# Side-chain changes in a minibinder for a PTS EIIB domain

The target is a PTS EIIB type-2 domain-containing protein from Bacillota, possibly just one domain of it, and the binder is a helical protein of 80 residues.

Target sequence: MFTMYAVCASGIGTSLFSRKLIQDAVRELGYDTSDIRVSCIGVQEAIGTNTDVFVTGSTIAKNIPDMPGVEKVIVVNMINDLVGMKKALEPVLEKAEMAGKVKKL

Starting binder: SNALNELIRVAQEKEGYLTEDNIDKMSKVMYAINDEPTPEEFVRELVRILKAADSPEAVQAAVDEIYREFQAYKRARANQ

Predicted structure:
């Protein structure tokens, strides 16, 4: 199971649509979403959480330490920029596919 | 925008009434706001119906209506 977290400062206000945005971007890039779990997490809980990917804005990203094996993807718009999200996720998903962690359809 | 921020807040408050279908339709309207000149009125209408909704069925019917109007707008624009 490949795991991705949308990270929000206040937690719940953007999490519904940020999760959907990431899911839609992953699907439109052509990956099998049945092996990819996308969830939301607050910044304090994200610290020390084991995952494959964090997706967040630049301000929140500063509060998350770099961790071995964890990709930190920084985007400008966590709400409704599907094109920008696809562009940001593409290299991480390509790397994961090459490592056999996700399946491209 | 103020309308997008309000939609996010209200949708989270009403999360128990939402389905994956409702979320998908609302997200598609929101993507269109970012990608092309689409009237923010669709987002303001979503905010209005979510605030007024007192059941999952009311939310579903209202979101479906706004989404149909959005699709009609997109079709009309594509034909110009």
């Amino acid at each position: 199971m490949f795991t991705m977290y949308a990270v929000c400062a206040s937690g719940i206000g953007t999490s519904l649509f940020s999760r959907k945005l990431i899911q839609d971007a992953v699907r439109e890039l052509g990956y099998d979403t049945s092996d990819i779990r996308v969830s939301c997490i607050g910044v304090q809980e994200a610290i020390g959480t084991n995952t494959d990917v964090f997706v967040t804005g630049s301000t929140i990203a500063k509060n998350i330490p770099d961790m071995p094996g964890v990709e930190k993807v920084i985007v400008v718009n966590m709400i409704n920029d599907l094109v920008g999200m696809k562009k940001a996720l593409e290299p991480v998903l390509e790397k994961a596919e090459m490592a056999g962690k996700v399946k491209k359809l | 925008s103020n309308a997008l921020n309000e939609l996010i807040r209200v949708a989270q408050e009403k999360e128990g009434y939402l389905t994956e279908d409702n979320i998908d339709k609302m997200s598609k309207v929101m993507y269109a706001i970012n990608d092309e000149p689409t009237p923010e009125e669709f987002v303001r209408e979503l905010v209005r119906i979510l605030k007024a909704a007192d059941s999952p069925e009311a939310v579903q019917a209202a979101v479906d209506e706004i989404y149909r109007e959005f699709q009609a707008y997109k079709r009309a624009r594509a034909n110009q």

The target's site combines helical residues, including Leu16, Phe17, Arg19, Lys20, Leu21, Asp24 and Leu82, with loop residues such as Thr14, Ile79, Asn80 and Asp81. The binder covers it with helices 1 and 2, placing Ile8, Ala11, Met26 and Met30 around the target's Phe17. All structures and binding effects here come from computation, not measurement. Each candidate is built on and compared with the current lead, initially the starting binder.

## p.Ile8Val + p.Pro37Glu

Applied to this binder, p.Ile8Val + p.Pro37Glu yields a tighter predicted binder. In helix 1, Ile8 lies against the target's Gly13, Thr14, Phe17 and Ile79. Valine, a carbon shorter but still branched and nonpolar, keeps all but Gly13, while binder Gln12 leaves target Ile12. Loop position 37 has no lasting target contact as either proline or glutamate. The contacts do not explain the gain, and neither change can be credited alone. Both are carried forward in the new lead.

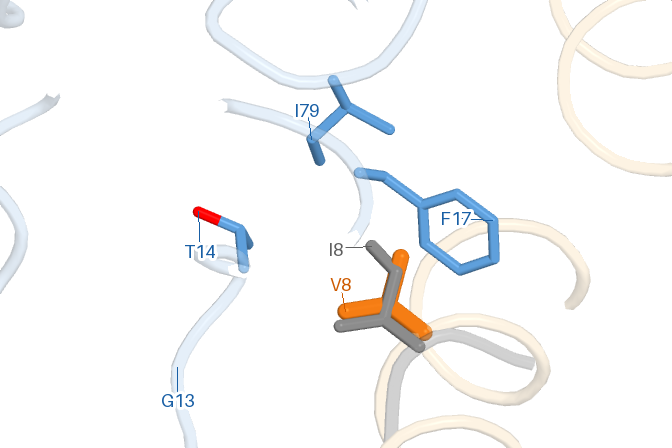
The p.Ile8Val change beside target Gly13, Thr14, Phe17 and Ile79, with the old side chain gray, the new one orange and target residues blue. In every panel, a dashed line is a polar contact in that particular model; the text goes by what most predictions agree on, which may be fewer bonds.

## p.Tyr31Lys

With p.Tyr31Lys, the binder is likely far poorer than the current lead. Tyr31, in helix 2, rests against the target's Leu21, Asp24, Asn80 and Leu82 and hydrogen-bonds to that aspartate. Lysine retains only Leu82 and, despite its positive charge, forms no salt bridge with target Asp24. A flexible chain appears to be a poor substitute for a flat ring with a polar tip.

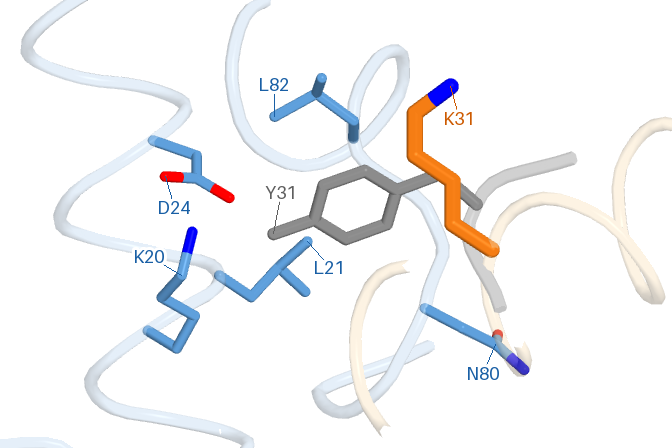
The p.Tyr31Lys change among target Lys20, Leu21, Asp24, Asn80 and Leu82.

## p.Arg9Ile + p.Ala11Arg

Predicted affinity for the p.Arg9Ile + p.Ala11Arg variant drops sharply, and the complex cannot be modelled reliably. In the current lead's helix 1, Arg9 has no persistent target contact, whereas Ala11 sets its methyl group against target Phe17. A long, charged arginine could crowd that ring, although the change at position 9 may also contribute.

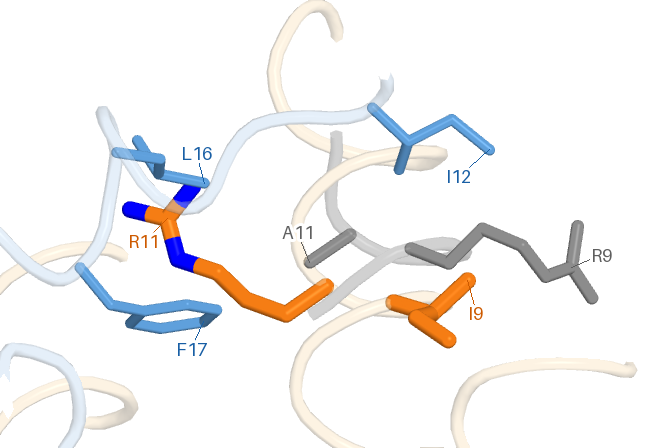
The p.Arg9Ile + p.Ala11Arg variant laid onto the current lead's pose, near target Ile12, Leu16 and Phe17.

## p.Glu20Asp

Introducing p.Glu20Asp yields a binder predicted to be about equivalent to the current lead. Glu20, in helix 2, forms a salt bridge with target Arg19. Aspartate has the same charge but less reach, and the bridge disappears, as does the contact between binder Ile23 and target Phe17. The ion pair seems to contribute little, perhaps because water competes for both charges. The lead keeps glutamate.

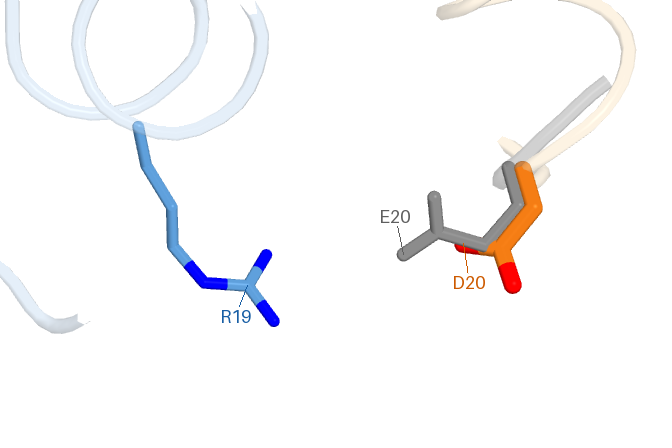
The p.Glu20Asp change beside target Arg19.

## p.Leu7Val + p.Ile23Phe

The combination p.Leu7Val + p.Ile23Phe likely makes a much poorer binder. Position 7, in helix 1, only grazes target Phe17 before and after. In helix 2, phenylalanine meets the same target residues as Ile23: Leu16, Phe17 and Lys20. However, binder Glu20 loses its bridge to target Arg19, and binder Asp24 no longer packs against target Lys20. The larger ring may displace its neighbours, or valine may weaken helix 1; the pair cannot separate these possibilities.

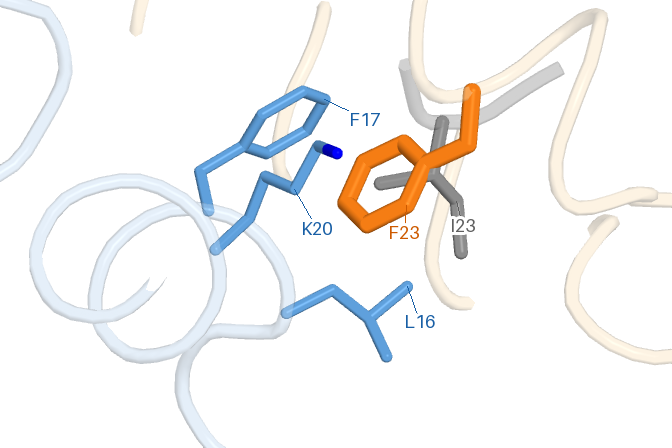
The p.Ile23Phe change against target Leu16, Phe17 and Lys20.

## p.Tyr31Ser

Predicted affinity for the p.Tyr31Ser variant falls steeply. Serine keeps a hydroxyl group but holds it close to the backbone, and merely brushes target Asn80. Tyrosine's packing with target Leu21 and Leu82 is gone, along with its hydrogen bond to target Asp24. The ring probably both covers nonpolar surface and carries the hydroxyl to its partner.

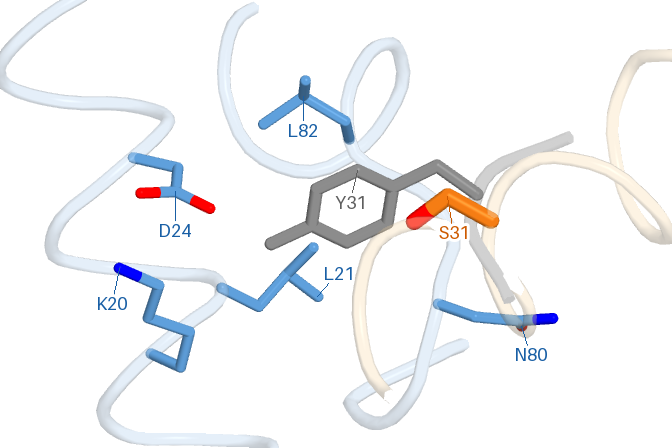
The p.Tyr31Ser change among target Lys20, Leu21, Asp24, Asn80 and Leu82.

## p.Ile23Val + p.Ser27Pro

Applied together, p.Ile23Val + p.Ser27Pro yield a far looser predicted binder, with no dependable placement on the target. Valine shortens a side chain that spans target Leu16, Phe17 and Lys20. Ser27 only skims the latter two, but it sits within helix 2, where proline cannot donate the usual backbone hydrogen bond. Distortion of this helix is a plausible cause, though reduced packing at position 23 could add to it.

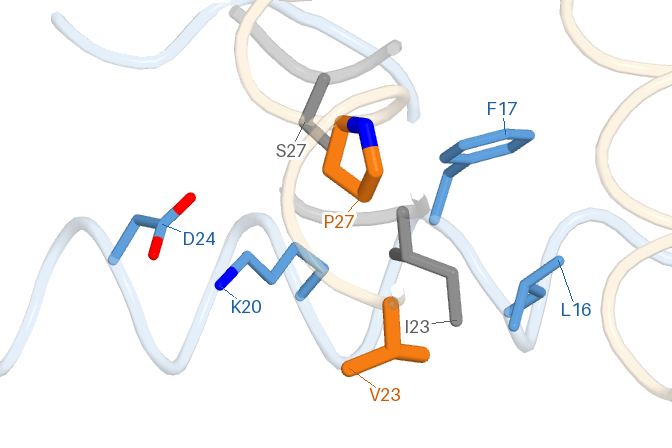
The p.Ile23Val + p.Ser27Pro variant laid onto the current lead's pose, near target Leu16, Phe17, Lys20 and Asp24.

## p.Arg9Tyr + p.Met30Ile

With p.Arg9Tyr + p.Met30Ile, the binder is likely much poorer than the current lead. Position 9 still has no regular partner on the target. Isoleucine preserves Met30's packing with target Phe17 and Asn80, but the backbone hydrogen bond with Asn80 is lost, and binder Ile23 slips off Phe17. Branching close to the backbone may seat helix 2 less well than flexible methionine does, although neither change is tested alone.

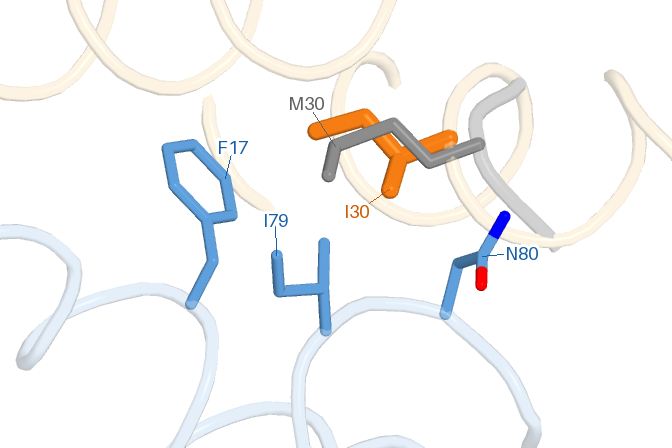
The p.Met30Ile change beside target Phe17, Ile79 and Asn80.

## p.Leu4Trp + p.Ile23Lys

Predicted affinity for the p.Leu4Trp + p.Ile23Lys variant goes far down, and its binding position is uncertain. In the current lead, Leu4 of helix 1 lies against target Ile79 and Asn80, where tryptophan would need much more room. Lysine at position 23 would bring a positive charge to the nonpolar Leu16 and Phe17 of the target, close to its positive Lys20. Either mismatch could be responsible.

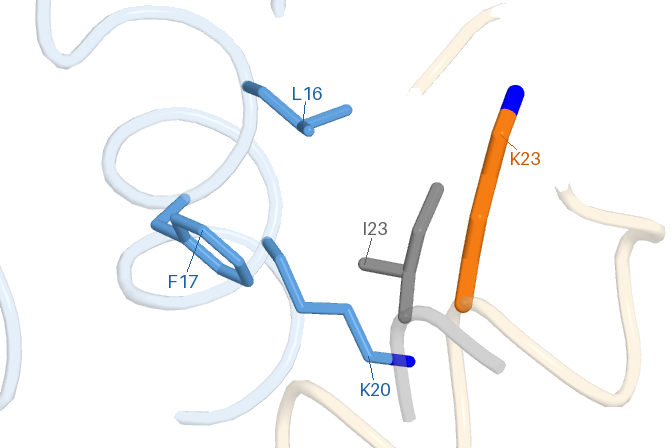
The p.Ile23Lys change, with the variant laid onto the current lead's pose, near target Leu16, Phe17 and Lys20.

## p.Glu20His + p.Ser27Pro

The pair p.Glu20His + p.Ser27Pro yields a binder predicted to be much looser, again without a trustworthy model of the complex. Histidine removes the negative charge facing target Arg19, but p.Glu20Asp gives up that salt bridge at little cost. Suspicion therefore falls more on proline in helix 2, which accompanies a large loss in both candidates containing it, though it is never isolated.

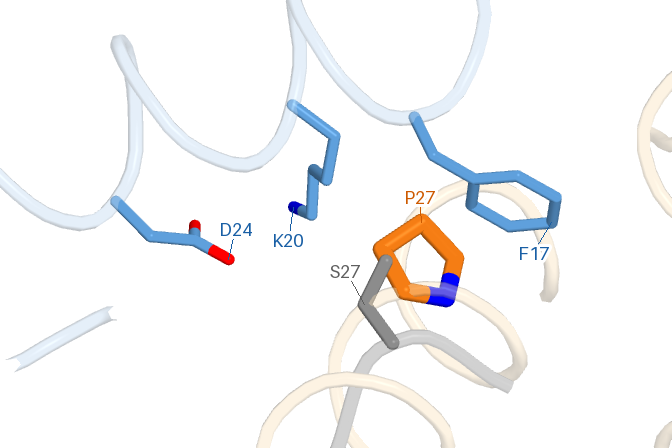
The p.Ser27Pro change, with the variant laid onto the current lead's pose, near target Phe17, Lys20 and Asp24.

## p.Gln12Leu + p.Asp35Phe

With p.Gln12Leu + p.Asp35Phe, the binder is likely far poorer, and no reliable bound arrangement emerges. In the current lead, Gln12 of helix 1 lightly touches target Gly13, Ser15 and Leu16, while Asp35 of helix 2 sits near the like-charged target Asp81. Any relief of that repulsion is evidently insufficient. Both changes put nonpolar groups beside partly polar surface, which may suit them poorly.

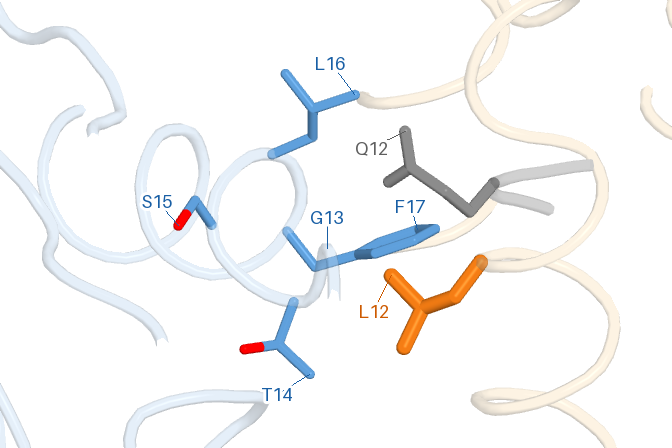
The p.Gln12Leu change, with target residues Gly13 through Phe17 drawn.

## p.Asn5Ala

Predicted affinity for the p.Asn5Ala variant goes down. Asn5, in helix 1, makes only glancing contact with target Ile79, and alanine makes none that lasts. In helix 2, binder Glu20 loses its bridge to target Arg19, Ile23 leaves target Phe17, and Asp24 stops packing against target Lys20. These distant effects suggest a small shift of the whole binder.

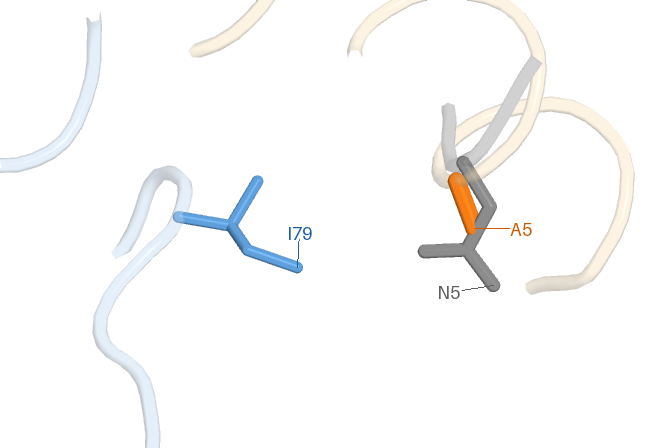
The p.Asn5Ala change beside target Ile79.

## p.Asp24Ser

Applied to the current lead, p.Asp24Ser yields a looser predicted binder. The binder's Asp24, in helix 2, packs against target Lys20 and forms a salt bridge with it, but also lies near the target's own Asp24. Serine removes that repulsion and keeps only a hydrogen bond to Lys20, while binder Val8 loses target Thr14 and Phe17. The salt bridge and packing apparently outweigh the cost of neighbouring negative charges.

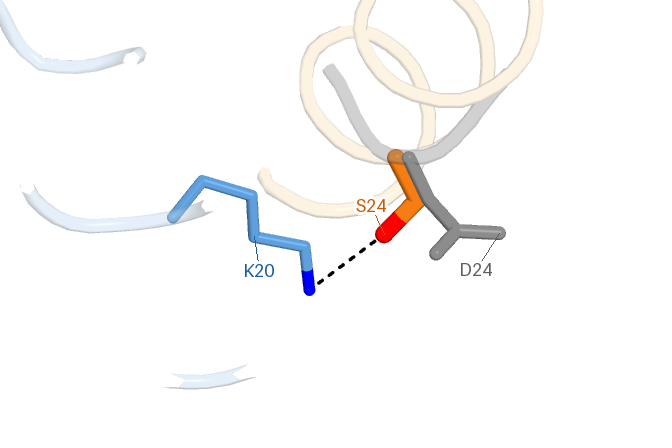
The p.Asp24Ser change beside target Lys20.

## p.Gly16Ser

With p.Gly16Ser, the binder is likely better than the current lead. Neither residue at this helix 1 position holds a target contact, but the rest of the helix engages differently. Binder Gln12 now lies against target Phe17, and binder Glu15 meets target Ser15 and hydrogen-bonds to the backbone of target Leu16. Meanwhile, binder Val8 releases target Thr14 and Phe17, and Leu4 releases target Ile79. Serine is less flexible than glycine and may steady this end of the helix. The change is carried forward in the new lead.

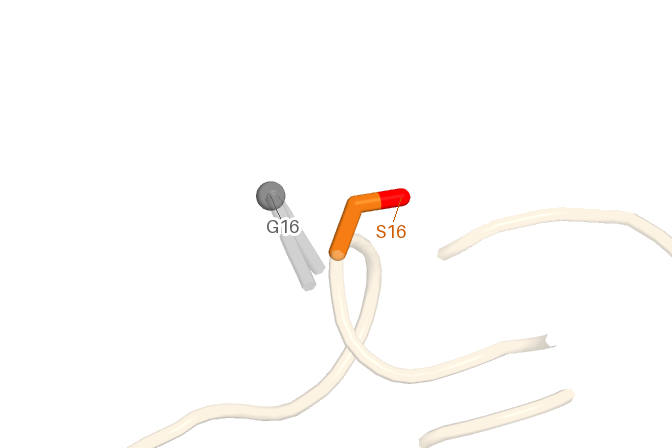
The p.Gly16Ser change, with no target residue close enough to draw.

## p.Tyr31Trp

Predicted affinity for the p.Tyr31Trp variant drops markedly. Tryptophan keeps tyrosine's packing partners and adds target Lys20, but loses the hydrogen bond to target Asp24. Binder Gln12 also moves from target Phe17 to Gly13, and binder Glu15 loses target Ser15 and Leu16. Lysine, serine and tryptophan all forfeit tyrosine's hydrogen bond, suggesting that position 31 needs a well-placed hydroxyl as well as bulk.

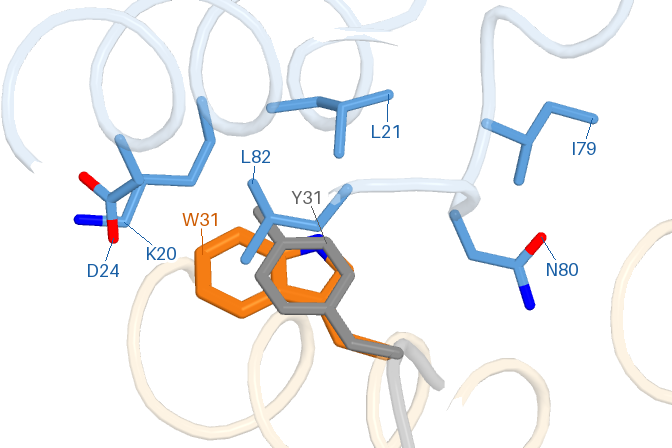
The p.Tyr31Trp change among target Lys20, Leu21, Asp24, Ile79, Asn80 and Leu82.

## p.Arg68Glu

Introducing p.Arg68Glu yields a binder expected to be looser than the current lead. Position 68, in helix 4, has no sustained target contact with either charge. Even so, binder Gln12 leaves target Phe17 and Glu15 leaves target Ser15 and Leu16, while binder Met30 and Asn34 gain hydrogen bonds to target Asn80 and Asp81, respectively. The reversal may act through the binder's fold or overall charge, but the contacts give no direct explanation.

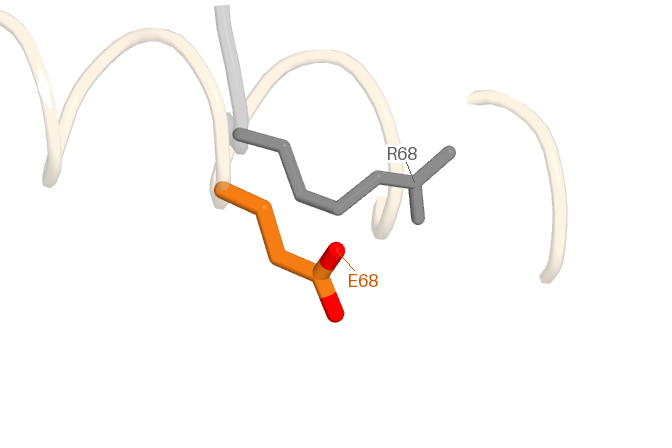
The p.Arg68Glu change, with no target residue close enough to draw.

## p.Lys51Glu

With p.Lys51Glu, the binder is likely poorer than the current lead. This charge reversal in helix 3 also lies away from the target, and the only contact lost is between binder Glu15 and target Ser15. That scarcely accounts for the result, so an indirect electrostatic effect remains a guess.

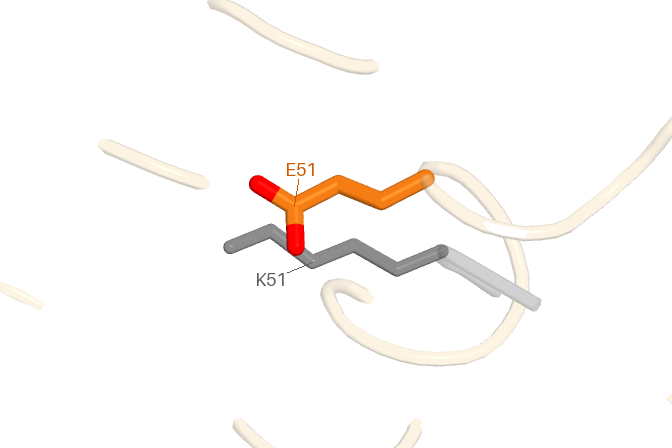
The p.Lys51Glu change, with the previous binder laid onto the new pose and no target residue close enough to draw.

## The resulting design: p.Ile8Val + p.Gly16Ser + p.Pro37Glu

The best design overall carries p.Ile8Val + p.Gly16Ser + p.Pro37Glu. It is predicted to bind far better than the starting binder, and its interface is modelled with confidence.

Final binder: SNALNELVRVAQEKESYLTEDNIDKMSKVMYAINDEETPEEFVRELVRILKAADSPEAVQAAVDEIYREFQAYKRARANQ

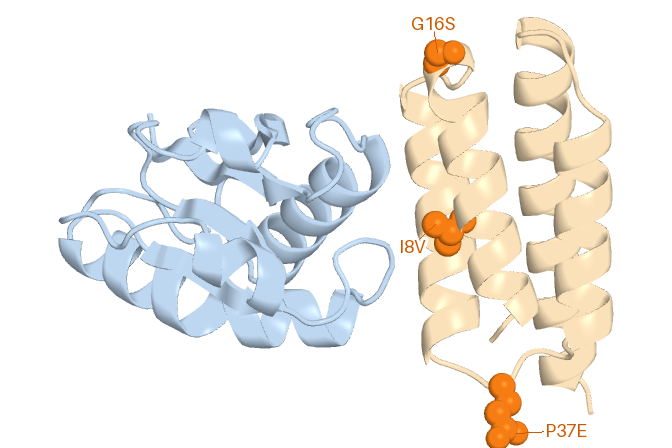
The whole final complex, with the target pale blue, the binder pale orange and side chains that differ from the start as orange spheres.

## What the target wants from a binder

The predictions favor close, largely nonpolar packing around the target's Phe17, supplied by binder Ala11, Gln12, Leu18, Ile23, Met26 and Met30, with Val8 against target Ile79. Position 11 appears to suit a small side chain, position 23 a medium aliphatic one and position 30 a flexible one, although this evidence comes from paired changes.

The clearest preference is for tyrosine at binder position 31, its ring against target Leu21 and Leu82 and its hydroxyl bonded to target Asp24. An acidic residue at binder position 24 is favored opposite target Lys20, whereas the salt bridge to target Arg19 seems dispensable. Serine is preferred to glycine at binder position 16, possibly because it helps binder Glu15 reach the target's backbone.

The predictions argue against proline within helix 2, bulky or charged replacements beside target Phe17, and trimming binder Asn5 to alanine. They also disfavor glutamate in place of binder Lys51 or Arg68, even though neither touches the target.